# Side-chain changes in a minibinder against a DUF669 domain-containing protein

The target was a DUF669 domain-containing protein from Gammaproteobacteria.

Target sequence: MAITNNITTENSQYGIAFNGAYYRIVTAAVSRQRGTDPKFSVMIDLSGYAATPDDDTREVDFKRYNAPLDALEAASGATFLAKCYAWVMAQDDMDGSSAA

Starting binder sequence: SKLYPRIIIVLEPDMSDEEKQFLISILERLASDVLQSAKEDGIKIVRMDLNVDTDKDGNTLVIVDIFLN

A model of the two together, with the target as the first chain:
Amino acid sequence: MAITNNITTENSQYGIAFNGAYYRIVTAAVSRQRGTDPKFSVMIDLSGYAATPDDDTREVDFKRYNAPLDALEAASGATFLAKCYAWVMAQDDMDGSSAA
Amino acid sequence: SKLYPRIIIVLEPDMSDEEKQFLISILERLASDVLQSAKEDGIKIVRMDLNVDTDKDGNTLVIVDIFLN
Repeated sequence: MAITNNITTENSQYGIAFNGAYYRIVTAAVSRQRGTDPKFSVMIDLSGYAATPDDDTREVDFKRYNAPLDALEAASGATFLAKCYAWVMAQDDMDGSSAA
Repeated sequence: SKLYPRIIIVLEPDMSDEEKQFLISILERLASDVLQSAKEDGIKIVRMDLNVDTDKDGNTLVIVDIFLN
């Protein structure tokens, strides 16, 4: 399970574009959300790779999200991991992403 | 080979037993989803490690790592 998206020259740490970059969730960490409400959040680490879905040898991007657990539970998907990917795809910085 | 996510729950020292049990249930659900996904993809899982660590703030981290063949 993964996401593809384009990394523009301006957003690349290498100064070159990566069209069809392959993104995979590499860590999901669940913790109590700060505040008076006993709610939880998930820290999602997302690694992006320059090549095809099966090439994970070169990381070219890294993103960290903090998603409220309730928002993840409300996302589409048959599994919790699928819900995490759907939530990530809905973020503004992942506009134009596709399920891989 | 494909990578599966590392799954972590963070247990704070002042959490109620109810809060701890809820986080354990989320860990179990996430681990089950990864195992089911590997089974559906026909990927053999060699080992699943459970590790317990402590962060600098005194929280207990329960960490699940899944290794592929």

All structures and all shifts in binding described here were computed, and none was checked by experiment.

## Trial 1: I9V+R29E

I9, on the binder's first strand, rested against target V30. R29, on its first helix, formed a salt bridge with target E73 and lay against F80. Predicted binding after I9V+R29E was stronger, and this design became the running best.

V9 and E29 kept the contacts with V30 and F80, but the salt bridge disappeared. Binder D33 gained target L81, while binder P5 and I26 lost target I25 and V30, respectively. The contacts did not clearly explain the gain, and neither change could be credited alone.

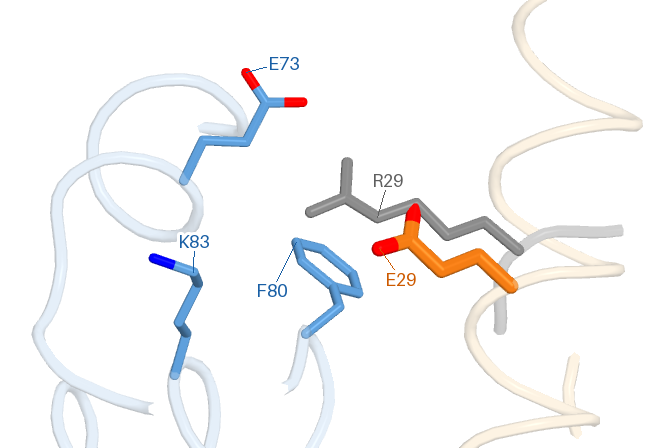
R29E beside target E73, F80 and K83, with the old side chain gray, the new one orange and target residues blue. These views use one predicted model apiece and draw its polar contacts as dashes; the description keeps to bonds found in a majority of the models.

## Trial 2: I8T+L68M

Binder I8 paired its backbone with target A28 and V30 and touched A29. L68, on the third strand, only grazed target R24. With I8T+L68M, the binder was expected to bind about as before, so the running best stood.

Both new residues kept the old contacts, and binder K2 added a hydrogen bond to the backbone of target D54. Threonine, branched like isoleucine and well suited to strands, probably preserved the pairing.

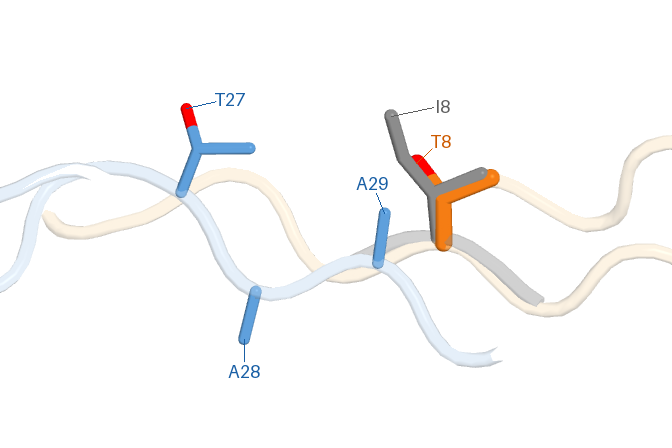
I8T with target T27, A28 and A29.

## Trial 3: D14H+L30H

Binder D14, in a loop, formed salt bridges with target R32 and R34, while L30, on the first helix, sat against target F80 and L81. D14H+L30H did not appreciably move predicted binding and was not kept.

Neither histidine made a lasting contact. Binder E29 also lost target F80, and D33 lost its hydrogen bonds to the backbone of F80 and L81. New packing of binder P5 against target I25 and L81 may have partly compensated.

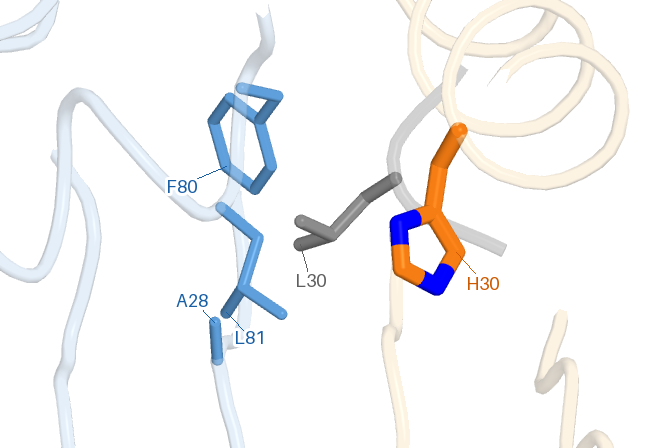
L30H with target A28, F80 and L81.

## Trial 4: R6Y+I7R

On the binder's first strand, R6 paired its backbone with target V26 and A28 and lay against T27, while I7 only brushed A28. Once R6Y+I7R was introduced, the design became a much weaker binder in the prediction and was dropped.

Y6 touched and hydrogen-bonded to T27 but lost the backbone pairing with A28. R7 remained marginal, and binder V9 lost target V30. Disturbed strand pairing was a plausible cause, though either change could have been responsible.

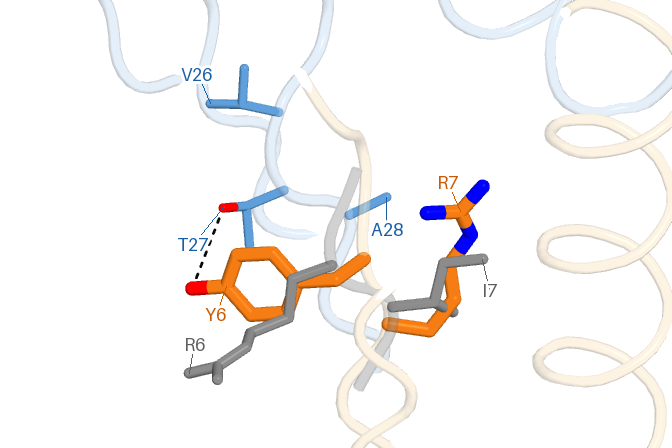
R6Y+I7R with target V26, T27 and A28.

## Trial 5: S1N+F22W

S1, at the binder's N-terminus, barely reached target D54 and D55. F22, on the first helix, nestled against target F40 and L69. Modelled binding after S1N+F22W was weaker, and the running best remained.

N1 had no steady partner, and W22 kept both hydrophobic contacts. The larger ring may have fitted less comfortably, but the contacts showed no clear cause and the two changes were not separated.

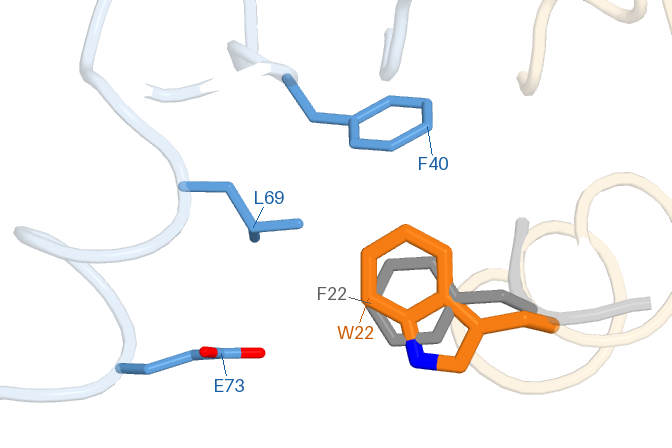
F22W with target F40, L69 and E73.

## Trial 6: E12R

E12, in the loop after the binder's first strand, formed salt bridges with target R32 and R34. With E12R, the binder was predicted to bind less avidly, and the change was rejected.

R12 placed a positive charge close to both arginines, so repulsion in place of attraction was the likely reason. Binder L23 also lost target V30, and new contacts from binder P5 to I25 and from I26 to V30 did not make up the difference.

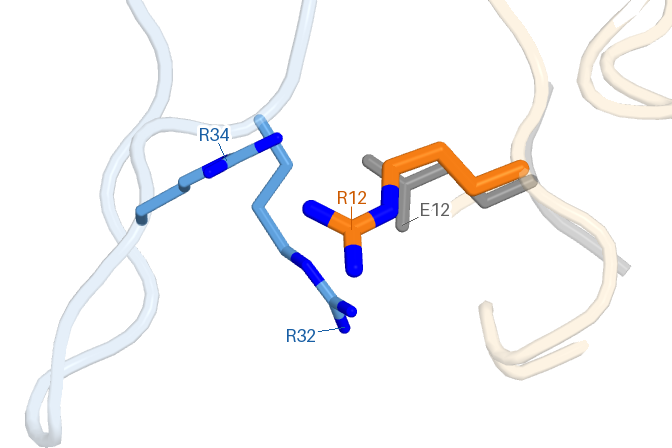
E12R with target R32 and R34.

## Trial 7: F22L

Binder F22 spanned target F40 and L69. F22L left computed binding about where it was and was not carried forward.

L22 kept F40 but no longer reached L69, which binder I26, a helical turn away, now touched. An aromatic ring seemed unnecessary here, perhaps because a neighbor could cover what the smaller side chain left open.

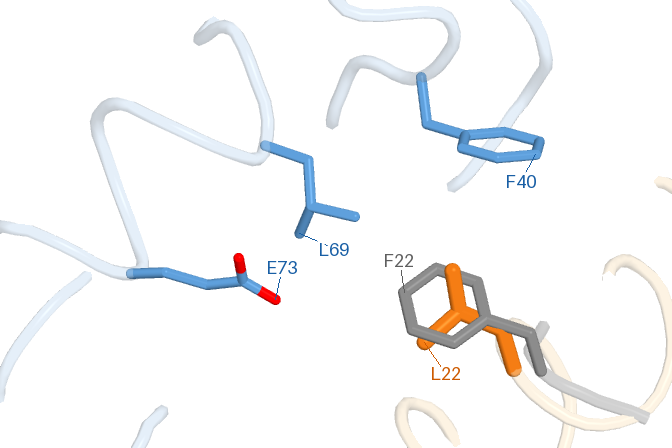
F22L with target F40, L69 and E73.

## Trial 8: D33W

D33, on the binder's first helix, touched target T79 and L81 and hydrogen-bonded to the backbone of F80 and L81. Once D33W was introduced, the model indicated a far weaker binder, so aspartate stayed.

W33 found no stable contact. Binder V9 lost target V30, and binder S37 lost its hydrogen bond to the backbone of target M1. A small carboxylate can accept hydrogen bonds from backbone amides, which tryptophan cannot. Yet trial 3 had lost those bonds without a penalty, suggesting that the ring's bulk also unsettled the interface.

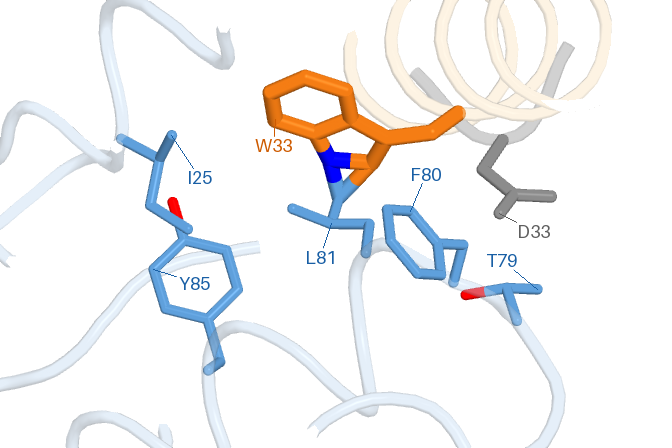
D33W with target I25, T79, F80, L81 and Y85.

## Trial 9: E19R

E19, early in the binder's first helix, formed a salt bridge with target R32. Predicted binding after E19R was about the same, leaving the running best in place.

R19 lay against target P38 and F40 and hydrogen-bonded to the backbone of P38. Binder D14 and M15 lost target R32, and E12 lost R34. Unlike the arginine at position 12, this one found other partners, which may have balanced the losses.

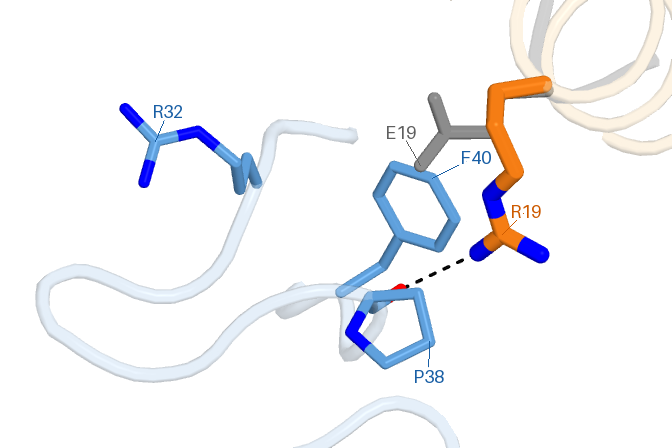
E19R with target R32, P38 and F40.

## Trial 10: E29V+L30V

On the binder's first helix, E29 touched target F80, and L30 touched F80 and L81. With E29V+L30V, the binder was expected to hold the target much as before, and the pair was set aside.

V29 had no persistent contact, and V30 reached only F80. Binder D33 lost target L81, and S37 lost its bond to target M1. Binder Y4 and P5 now met L81, with P5 also touching target I25, so the strand may have made up for the helix's losses.

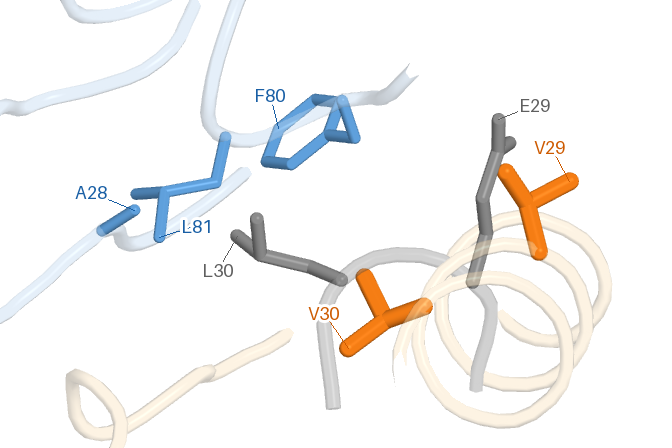
E29V+L30V with target A28, F80 and L81.

## Trial 11: Y4E

Y4, near the start of the binder's first strand, had only a glancing contact with target V26. Y4E made no real difference to predicted binding and was not adopted.

E4 lay along target R24 and formed a salt bridge with it. At the edge of an interface, such a pair may gain little more than the charges give up in contact with water.

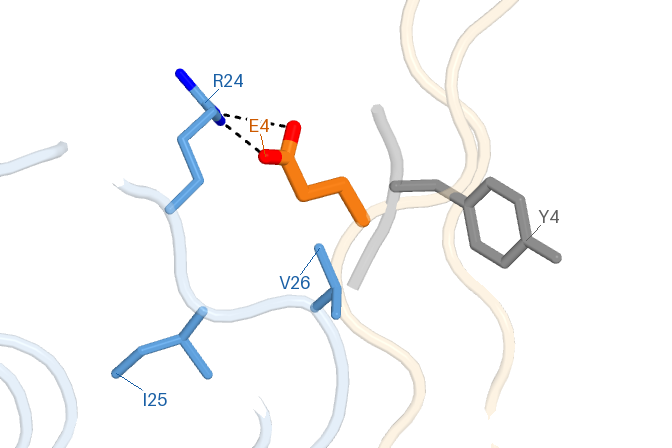
Y4E with target R24, I25 and V26.

## Trial 12: P5M

P5, on the binder's first strand, scarcely touched target I25 and V26 in the running best. Once P5M was introduced, the design became a tighter binder in the prediction and took over as the running best.

M5 packed against both residues. Binder Y4 gained a backbone hydrogen bond to target R24, and binder V34 reached target L81. Methionine's flexible, nonpolar side chain probably suited this hydrophobic patch, and removing proline's rigid ring may have let the strand settle against the target.

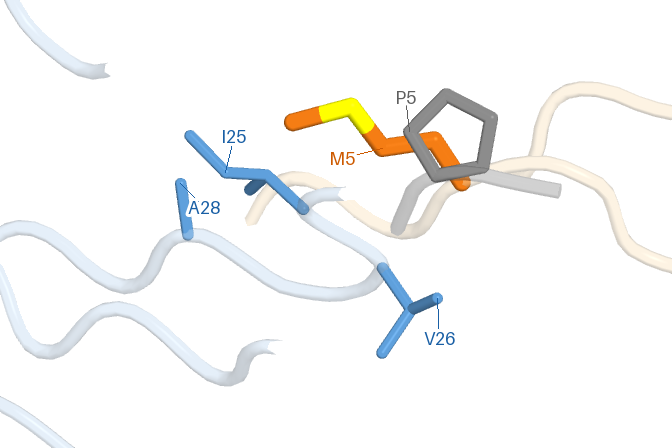
P5M with target I25, V26 and A28.

## Trial 13: R6I

Binder R6 still paired with the backbone of target V26 and A28 and touched T27. Computed binding after R6I was essentially unchanged, and arginine was retained.

I6 preserved the pairing but lost T27, and binder M5 lost target I25. Together with trial 4, this suggested that the backbone bonds mattered more than the side chain at position 6.

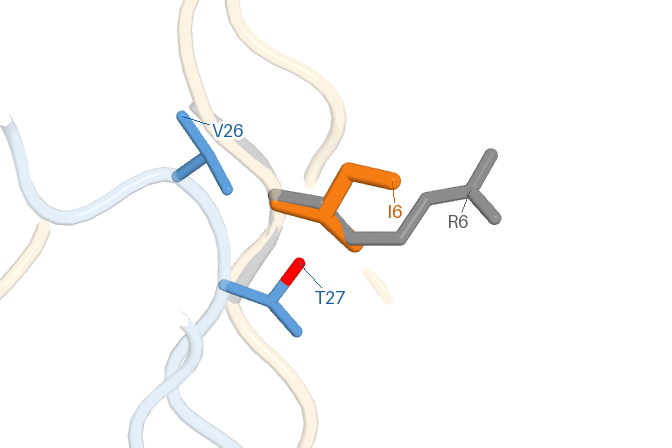
R6I with target V26 and T27.

## Trial 14: L23V

L23, on the binder's first helix, packed against target V30 and F40. With L23V, the binder was predicted to bind about equally well, so the running best stood.

V23 kept both contacts, and binder I26 gained target F80. A shorter nonpolar side chain was apparently enough to cover this patch.

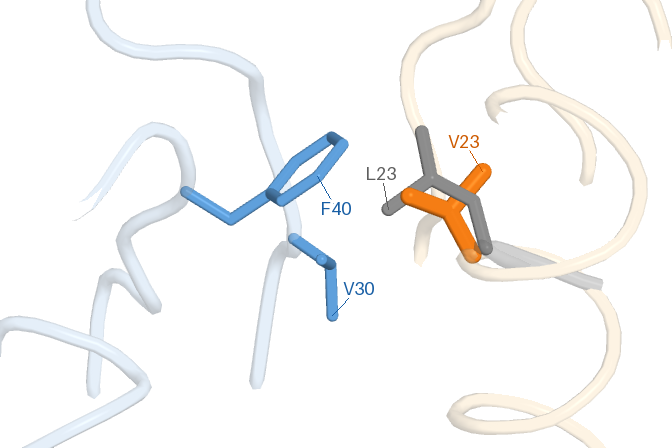
L23V with target V30 and F40.

## Trial 15: R6K+E12D

Binder R6 paired with target V26 and A28 and touched T27. Binder E12 lay against target R32 and formed salt bridges with R32 and R34. R6K+E12D did not noticeably shift modelled binding and was not kept.

K6 reproduced arginine's contacts, while the shorter D12 held R32 but lost R34. Set beside E12R, this suggested that the sign of the charge counted for more than its reach.

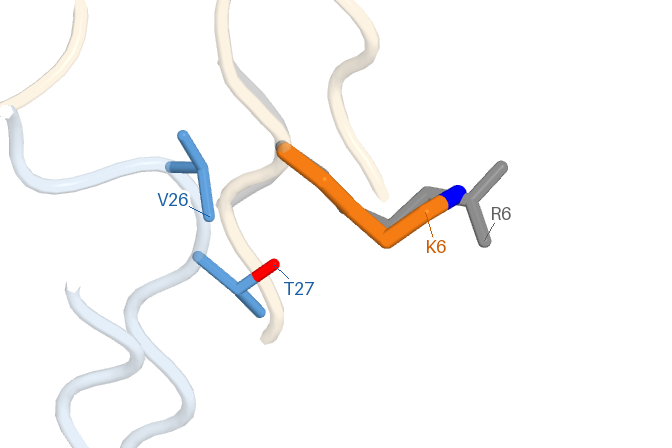
R6K with target V26 and T27.

## Trial 16: L23I

Binder L23 sat against target V30 and F40. Once L23I was introduced, the design was predicted to be neither a tighter nor a weaker binder, and leucine stayed.

I23 kept both partners and added target S31, while binder I26 gained target F80. As with valine, the site seemed tolerant of a different aliphatic shape, and the extra contacts brought no evident benefit.

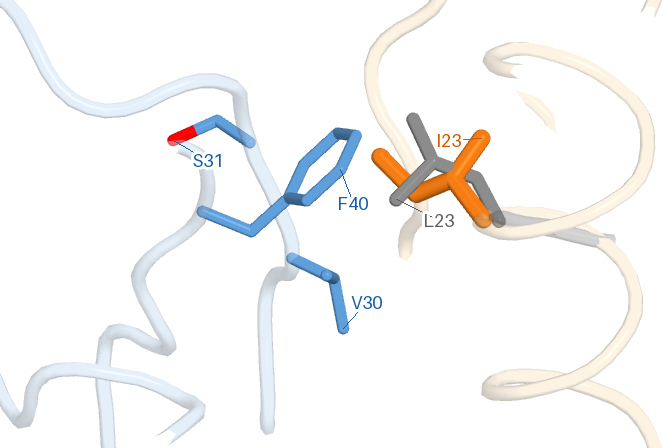
L23I with target V30, S31 and F40.

## Trial 17: R6K

Binder R6, paired with target V26 and A28 and resting on T27, was this time changed alone. Predicted binding after R6K was about the same, and the running best was unchanged.

K6 kept all these contacts, and binder K2 gained a salt bridge with target D56. The result again fitted a position that worked mainly through its backbone.

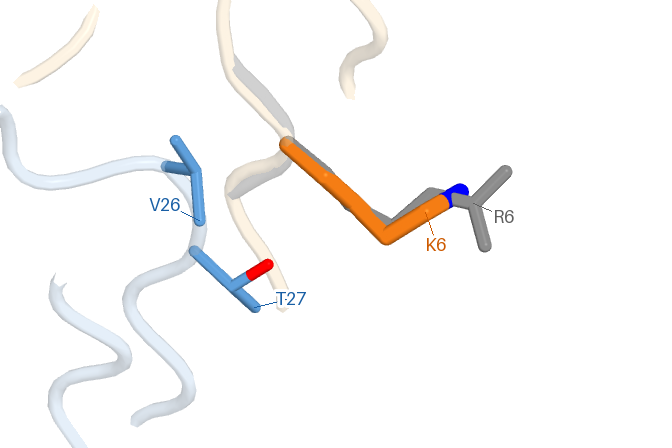
R6K with target V26 and T27.

## The overall best design

The best design came from trial 12 and carried P5M+I9V+R29E. It was predicted to bind more strongly than the starting design, with a confidently modelled interface.

Final binder sequence: SKLYMRIIVVLEPDMSDEEKQFLISILEELASDVLQSAKEDGIKIVRMDLNVDTDKDGNTLVIVDIFLN

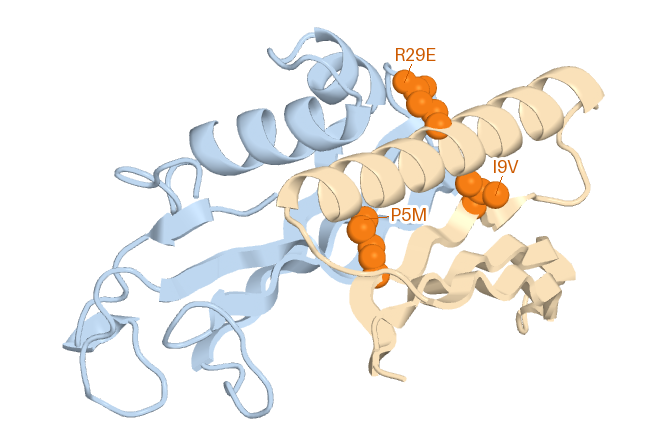
The whole final complex, with the target pale blue, the binder pale orange and the side chains that differ from the start as orange spheres.

## What this target wants from a binder

The predictions favored a strand whose positions 6, 8 and 10 paired with the backbone of target V26, A28 and V30. Position 6 accepted arginine, lysine or isoleucine. At position 5, methionine against target I25 and V26 was the only single change that improved predicted binding. V9 and E29 were favored as a pair.

Beyond the strand, the predictions favored an acidic residue at binder position 12, facing target R32 and R34. On the helix, nonpolar residues at 22 and 23 covered target F40, L69 and V30, with some freedom in shape. Aspartate at 33 suited the target backbone at F80 and L81, while positions 19 and 30 were more forgiving.

The changes to avoid were arginine at binder position 12, tryptophan at 33, and the combinations R6Y+I7R and S1N+F22W. Extra salt bridges at the edge, to target R24 or D56, brought no predicted gain.